# Shaping a minibinder against the RibD deaminase domain

The starting design is a 65-residue minibinder that rests two helices against the CMP/dCMP-type deaminase domain of the riboflavin biosynthesis protein RibD from Synechocystis sp. All structures and binding changes described here are computational predictions, not experimental observations.

Target sequence: ISDQTHMRRCLTLAKTAIGKTAPNPLVGSVIVQGDEIVGQGFHPQAGQPHGEIFALWEAGDRAKGATLYVNLEPCNHQGRTPPCTEAIIQAGIAKVVVGMVDPNPLVAGKGISRLRQAGIEVK

Starting design: SRIARIVRNARRLLRYMGVTEIIVENRILYLRGNASEERRRFIAERIEITLRRKGFSDYRAEIIP

Predicted structure:
């Protein structure tokens, strides 16, 4: 099963968000261990993507060494809550495939850079 | 147990979404946190969906102040 197939599932999950279309893009995430989807999630974005947190929780310990597919660059912003990149790092994800860089130029690329700094392969 | 591990992982991970405490009583997960009420209700719905997928369809989630 290819990276393209798993990324398409992320986009499908993002489209299935309940309710009205949010002003920001919806975020979907899929975690794969071997050929198996071990977690998935989505979240209507109200300033930050969070689909990966639900995917990580569903995957549990099976996230270690797994590949995370996410349609939007994970947030690396430290606010009232820790950044999503830290959750990905602490879960032991080995590889992250990003569909698009955050369109906000103030934060674009920062999530990807943080993940690479921690030794995670990012495509 | 499986449910205890799942709840422990929820406590660790949902902090990233503003849930600071989860209290489990009578198969109900009570969520406290500094996220907005709308966000906490959304999280509660997702918790129930995830627990159902993991075989715990008799668990519910509720928000508390």
């Amino acid at each position: 099963i290819s990276d393209q197939t798993h990324m398409r599932r992320c986009l499908t999950l993002a489209k299935t968000a309940i309710g009205k279309t949010a002003p920001n893009p919806l975020v979907g995430s899929v975690i794969v261990q071997g050929d198996e989807i071990v977690g998935q999630g989505f979240h209507p974005q109200a300033g930050q993507p969070h689909g990966e947190i639900f995917a990580l929780w569903e995957a549990g310990d099976r996230a270690k060494g797994a590949t995370l597919y996410v349609n939007l660059e994970p947030c690396n912003h430290q606010g009232r809550t820790p950044p999503c990149t830290e959750a990905i790092i602490q879960a032991g994800i080995a590889k992250v495939v990003v569909g698009m860089v955050d369109p906000n130029p103030l934060v674009a690329g920062k999530g990807i850079s943080r993940l690479r700094q921690a030794g995670i392969e990012v495509k | 147990s499986r449910i205890a591990r799942i709840v422990r992982n929820a406590r660790r991970l949902l902090r990233y979404m503003g849930v600071t405490e989860i209290i489990v009583e009578n198969r109900i997960l009570y969520l406290r946190g500094n996220a907005s009420e709308e966000r906490r209700r959304f999280i509660a719905e997702r918790i129930e969906i995830t627990l159902r997928r993991k075989g715990f369809s008799d668990y519910r989630a509720e928000i508390i102040p």

On binder helix 1, Ile6, Ala10 and Leu13 gather around target Trp57. Binder Tyr16 lies against target Ile53, Pro82, Pro83, Glu86 and Ala87, while binder Met17 meets target His43, His50, Ile53 and Phe54. Helix 2 covers target Phe54 with its own Phe42, Ile43 and Arg46, and binder Arg53 forms a salt bridge with target Glu58. Mutations always refer to the binder.

## Variant 1

With p.Ile6Pro, p.Ala10Tyr and p.Asn34Thr, predicted affinity is far lower than at the start. No reliable binding pose emerges. Binder Ile6 and Ala10 originally touch target Trp57, so proline may distort the helix or tyrosine may crowd the indole ring.

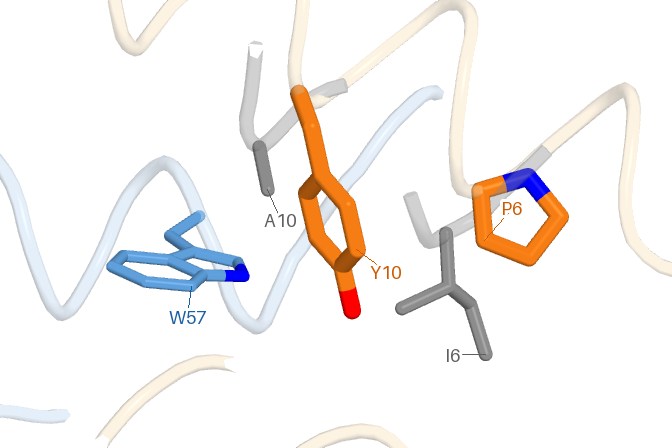
Mutations p.Ala10Tyr and p.Ile6Pro beside target Trp57, with old side chains gray, new ones orange and the target blue. Dashes in these pictures mark polar contacts in a single prediction; the description keeps to bonds found in a majority of the models.

## Variant 2

The pair p.Asn9Gln and p.Tyr16Glu underperforms the starting design in silico. Binder position 9 stays peripheral, but Glu16 keeps only target Pro82 from the tyrosine's broad patch and loses the hydrogen bond to target Gln90. A carboxylate probably substitutes poorly for a ring on this largely nonpolar surface.

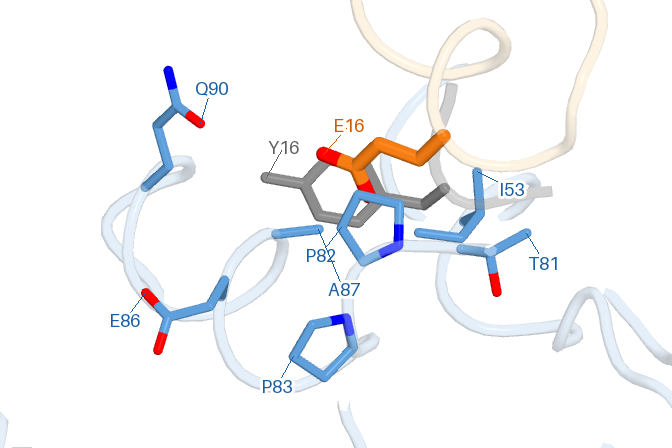
Mutation p.Tyr16Glu among target Ile53, Pro82, Pro83 and Gln90.

## Variant 3

Carrying p.Ala10Ile and p.Arg46Glu, this variant is predicted to bind far more weakly, and its placement is uncertain. Isoleucine may be too bulky beside target Trp57, while glutamate may suit target Phe42 and Phe54 less well than the long arginine that lies against them.

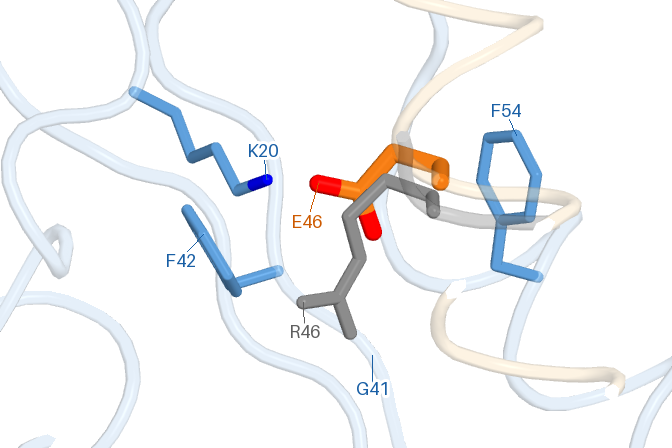
Mutation p.Arg46Glu near target Lys20, Phe42 and Phe54.

## Variant 4

Together, p.Asn9His, p.Leu51Glu and p.Arg53Tyr lower predicted affinity sharply. The model finds no dependable complex. Possible causes include removing the salt bridge to target Glu58 and putting a charge in place of binder Leu51, at the edge of target Trp57.

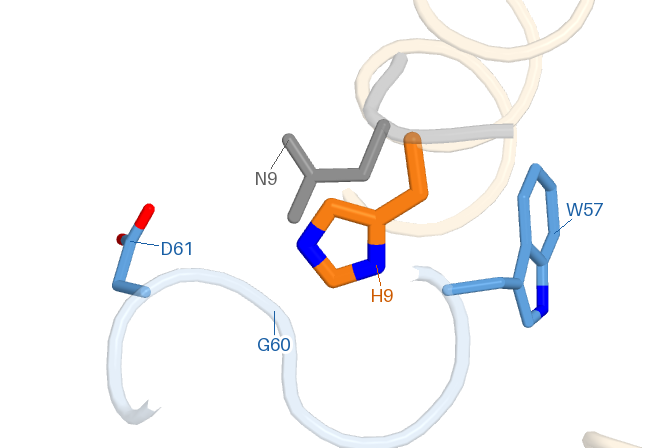
Mutation p.Asn9His near target Trp57, Gly60 and Asp61.

## Variant 5

The variant with p.Arg39Leu and p.Arg53Tyr is predicted to bind more weakly. Binder Leu39 gains contact with target His43, but binder Tyr53 only grazes target Glu58. The lost salt bridge appears to outweigh the new packing.

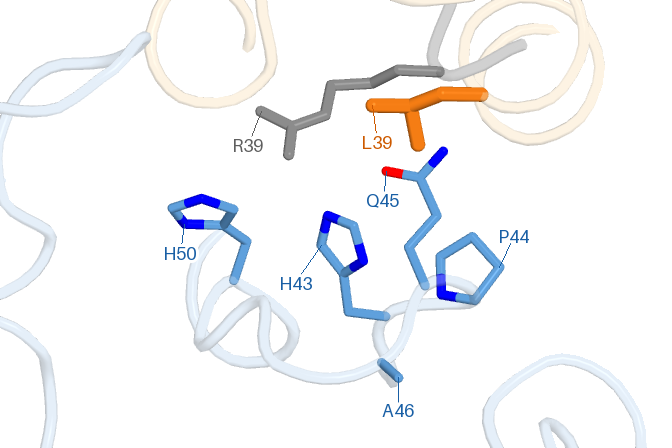
Mutation p.Arg39Leu beside target His43, Gln45 and His50.

## Variant 6

Combining p.Arg5Trp, p.Phe42Ile, p.Ile43Glu and p.Ile47Met gives much lower predicted affinity. Without a trustworthy pose, the new contacts are unknown. Binder Phe42 and Ile43 normally cover target Phe54, so removing a ring and adding a charge plausibly spoils that hydrophobic cluster.

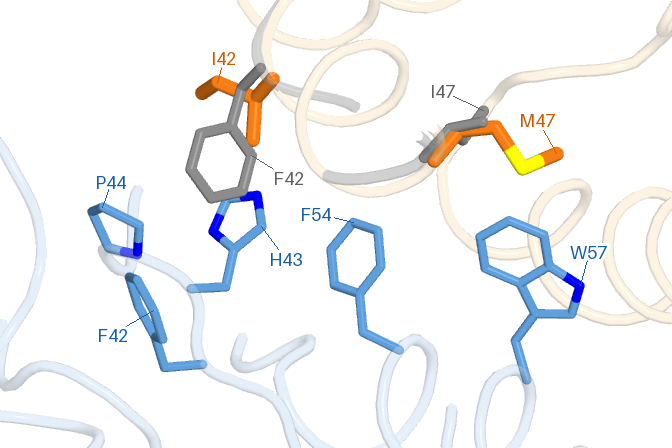
Mutations p.Phe42Ile and p.Ile47Met, laid onto the earlier design's pose, with target Phe42, His43, Pro44, Phe54 and Trp57.

## Variant 7

With p.Met17Leu and p.Arg46Gln, the design is predicted to bind more tightly and becomes the current lead. Binder Leu17 keeps target Ile53 and Phe54, exchanging the two histidines for target Pro49 in this model. Binder Gln46 retains both target phenylalanines, and binder Arg53 now also touches target Gln40. Leucine may fill the site with less flexibility than methionine, but the two mutations cannot be credited separately.

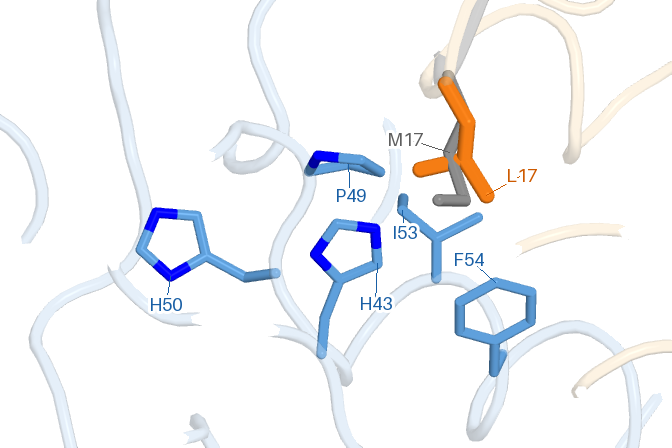
Mutation p.Met17Leu among target His43, Pro49, His50, Ile53 and Phe54.

## Variant 8

Adding p.Asn9Leu, p.Leu13Tyr and p.Glu38Arg raises predicted affinity, and all three enter the current lead. Binder Tyr13 touches target Leu56 and Trp57 just as leucine does, while binder position 9 remains marginal and 38 has no lasting partner. These contacts do not explain the gain.

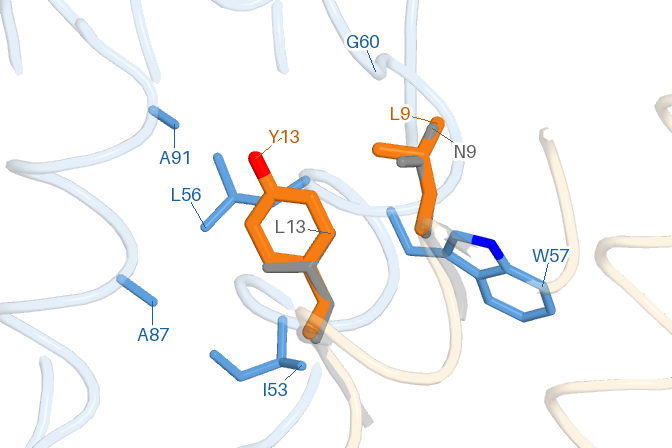
Mutations p.Leu13Tyr and p.Asn9Leu near target Leu56, Trp57 and Gly60.

## Variant 9

The set p.Leu9Asp, p.Tyr16Leu, p.Arg39His and p.Glu45Leu underperforms the current lead in silico. Binder His39 gains packing with target His43 and a hydrogen bond to target Gln45. Binder Leu16, however, reaches only target Ile53 and Pro82, suggesting that this patch needs tyrosine's breadth as well as hydrophobicity.

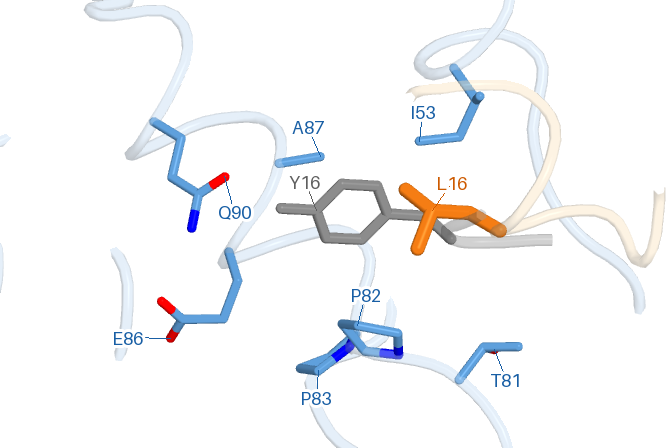
Mutation p.Tyr16Leu with target Ile53, Pro82, Pro83, Glu86 and Ala87.

## Variant 10

After p.Arg39Asp and p.Glu45Arg, predicted affinity is essentially unchanged, and neither is kept. Binder position 39 still skims target Gln48, and binder position 45 loses a faint contact with target Lys20. Both charge reversals are probably tolerated because they sit at the rim.

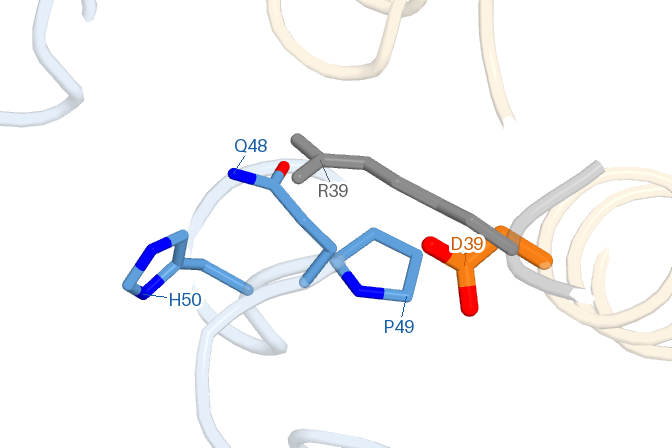
Mutation p.Arg39Asp near target Gln48, Pro49 and His50.

## Variant 11

The design bearing p.Ile47Leu and p.Arg53Gln is predicted to bind much more weakly. Binder Leu47 still meets target Trp57. Binder Gln53, shorter than arginine and neutral, loses the salt bridge to target Glu58 and both the packing and backbone hydrogen bond with target Gln40. That loss is the likelier cause.

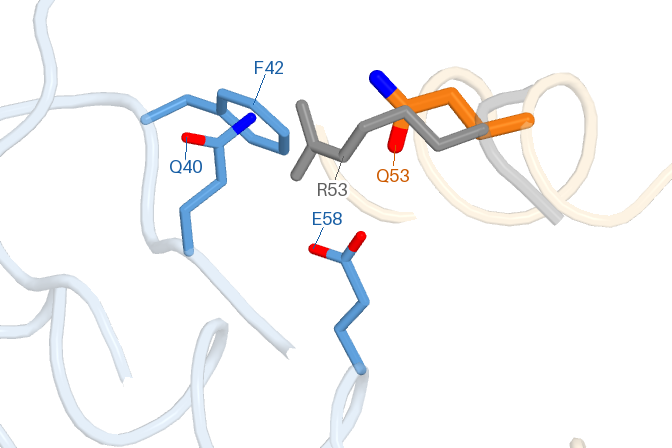
Mutation p.Arg53Gln facing target Gln40, Phe42 and Glu58.

## Variant 12

With p.Arg12Phe, p.Tyr16Gln, p.Leu17Tyr and p.Arg53Tyr, predicted affinity is far lower. The binder cannot be placed reliably. It gives up its Tyr16 ring and Arg53 charge while adding bulk opposite target Ile53 and Phe54, any of which could contribute.

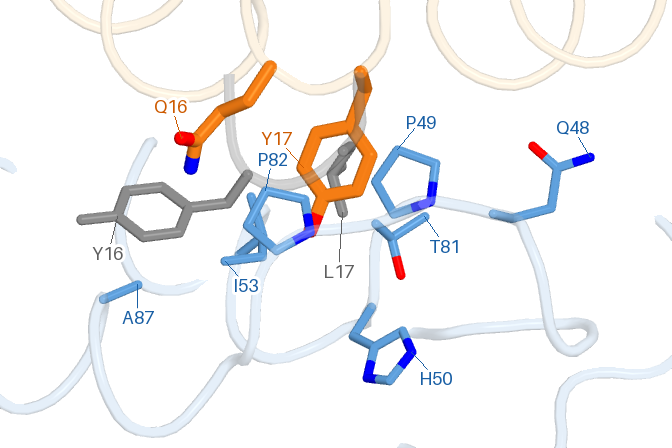
Mutations p.Leu17Tyr and p.Tyr16Gln near target His50, Ile53 and Pro82.

## Variant 13

The combination of p.Ile6Val, p.Leu9Phe, p.Arg15His and p.Gly18His greatly underperforms in silico. Binder Val6 preserves the contacts with target Trp57, binder Phe9 reaches target Gly60 and Asp61, and the new histidines touch target Pro82 and Thr81. Although binder Leu14 leaves target Phe54, contacts mostly grow and do not account for so large a drop.

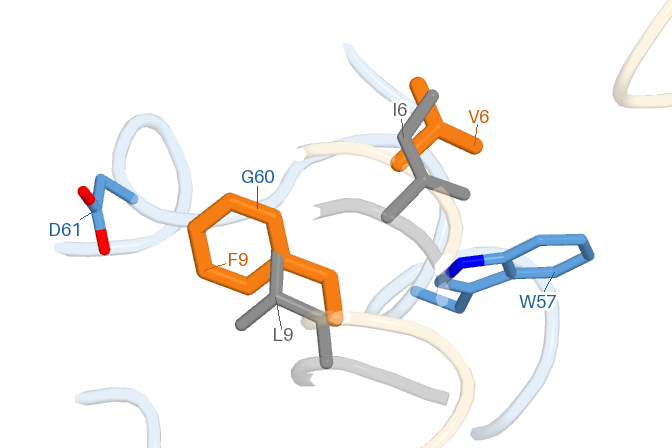
Mutations p.Leu9Phe and p.Ile6Val beside target Trp57, Gly60 and Asp61.

## Variant 14

Introducing p.Tyr16Glu, p.Phe42Lys and p.Gln46Arg makes predicted binding far weaker. Binder Glu16 gains a backbone hydrogen bond with target Thr81 but sheds most of tyrosine's packing. Binder Lys42 abandons target Phe42, His43, Pro44 and Phe54, and binder Ile43 also loses target Phe54. A hydrogen bond from binder Arg46 to the backbone of target Phe42 apparently cannot offset two missing rings.

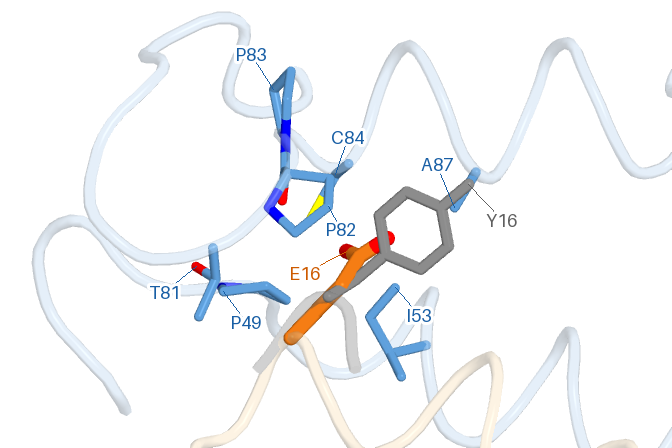
Mutation p.Tyr16Glu near target Ile53, Thr81, Pro82 and Pro83.

## Variant 15

The variant with p.Ala4Arg, p.Leu14Met, p.Arg39Asp and p.Thr50Ile outperforms the current lead in silico and replaces it. Binder Met14 adds target Trp57 and binder Ile50 adds target Phe54, so each now spans both rings. Binder Asp39 hydrogen-bonds to target Gln45, whereas binder Arg4 has no stable partner. Fuller nonpolar coverage is a plausible explanation, especially as p.Arg39Asp brings no gain in the pairing of variant 10.

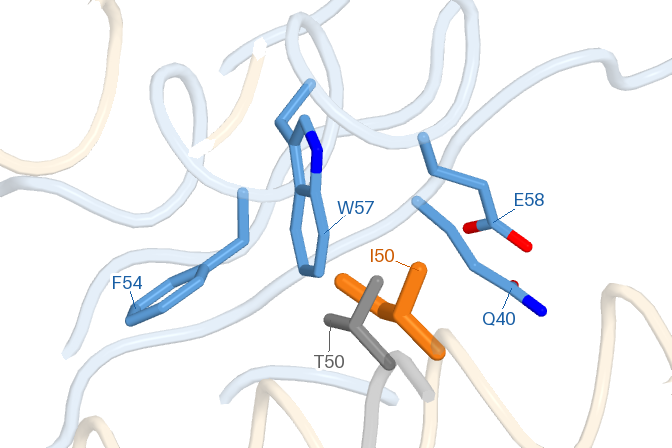
Mutation p.Thr50Ile among target Gln40, Phe54, Trp57 and Glu58.

## Variant 16

With p.Tyr13Leu, p.Met14Leu, p.Tyr16Glu and p.Phe42Ala, predicted affinity is lower. Binder Leu13 keeps the same partners, but binder Leu14 loses target Trp57. Binder Glu16 holds only target Ile53 and Pro82, and binder Ala42 only target Pro44. Thinner packing at several sites probably underlies the decline.

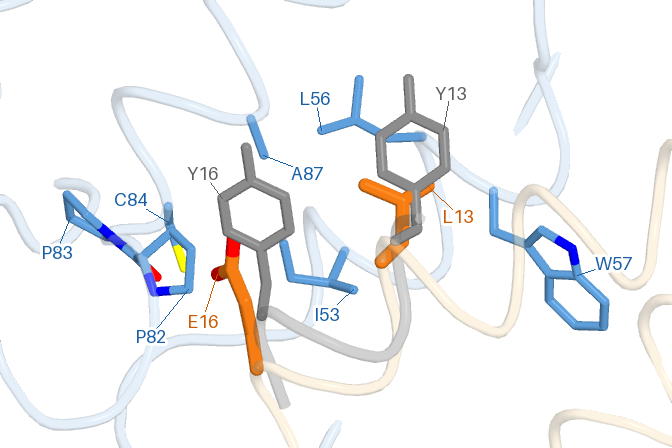
Mutations p.Tyr16Glu and p.Tyr13Leu with target Ile53, Leu56, Trp57 and Pro82.

## The final design and what the target favors

The best design is variant 15, predicted to bind far more tightly than the start. It carries p.Met17Leu and p.Arg46Gln from variant 7; p.Asn9Leu, p.Leu13Tyr and p.Glu38Arg from variant 8; and its own p.Ala4Arg, p.Leu14Met, p.Arg39Asp and p.Thr50Ile.

Final design: SRIRRIVRLARRYMRYLGVTEIIVENRILYLRGNASERDRRFIAEQIEIILRRKGFSDYRAEIIP

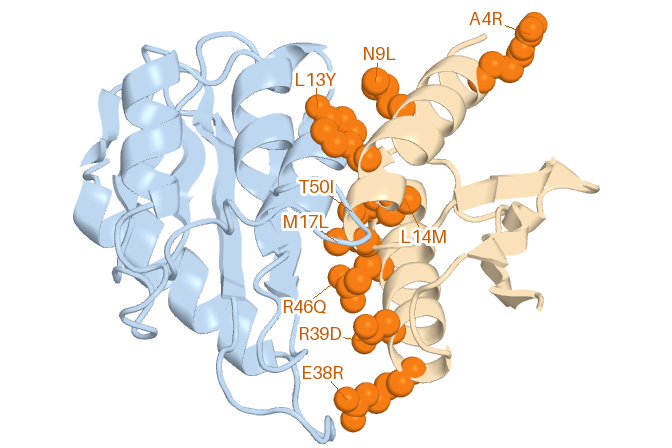
The final complex, with the target pale blue, the binder pale orange and side chains that differ from the start as orange spheres.

The predictions favor a largely nonpolar cover over target Phe54 and Trp57, supplied by binder Ile6, Ala10, Tyr13, Leu17, Ile43, Ile47 and Leu51, with binder Met14 and Ile50 bridging both rings. Neutral Gln46 on the binder fits alongside. They also favor aromatic side chains at binder position 16, against target Ile53, Pro82 and Pro83, and at binder position 42, against target His43, Pro44 and Phe54. Binder position 53 is best left as arginine, paired with target Glu58.

The predictions disfavor replacing those two rings or that arginine, enlarging binder Ala10, or placing proline or charge in the nonpolar face, although each of these lessons comes from combined mutations. Rim positions such as binder 39 and 45 appear more permissive, but extra contacts at the edge are not expected to compensate for weakening the central ones.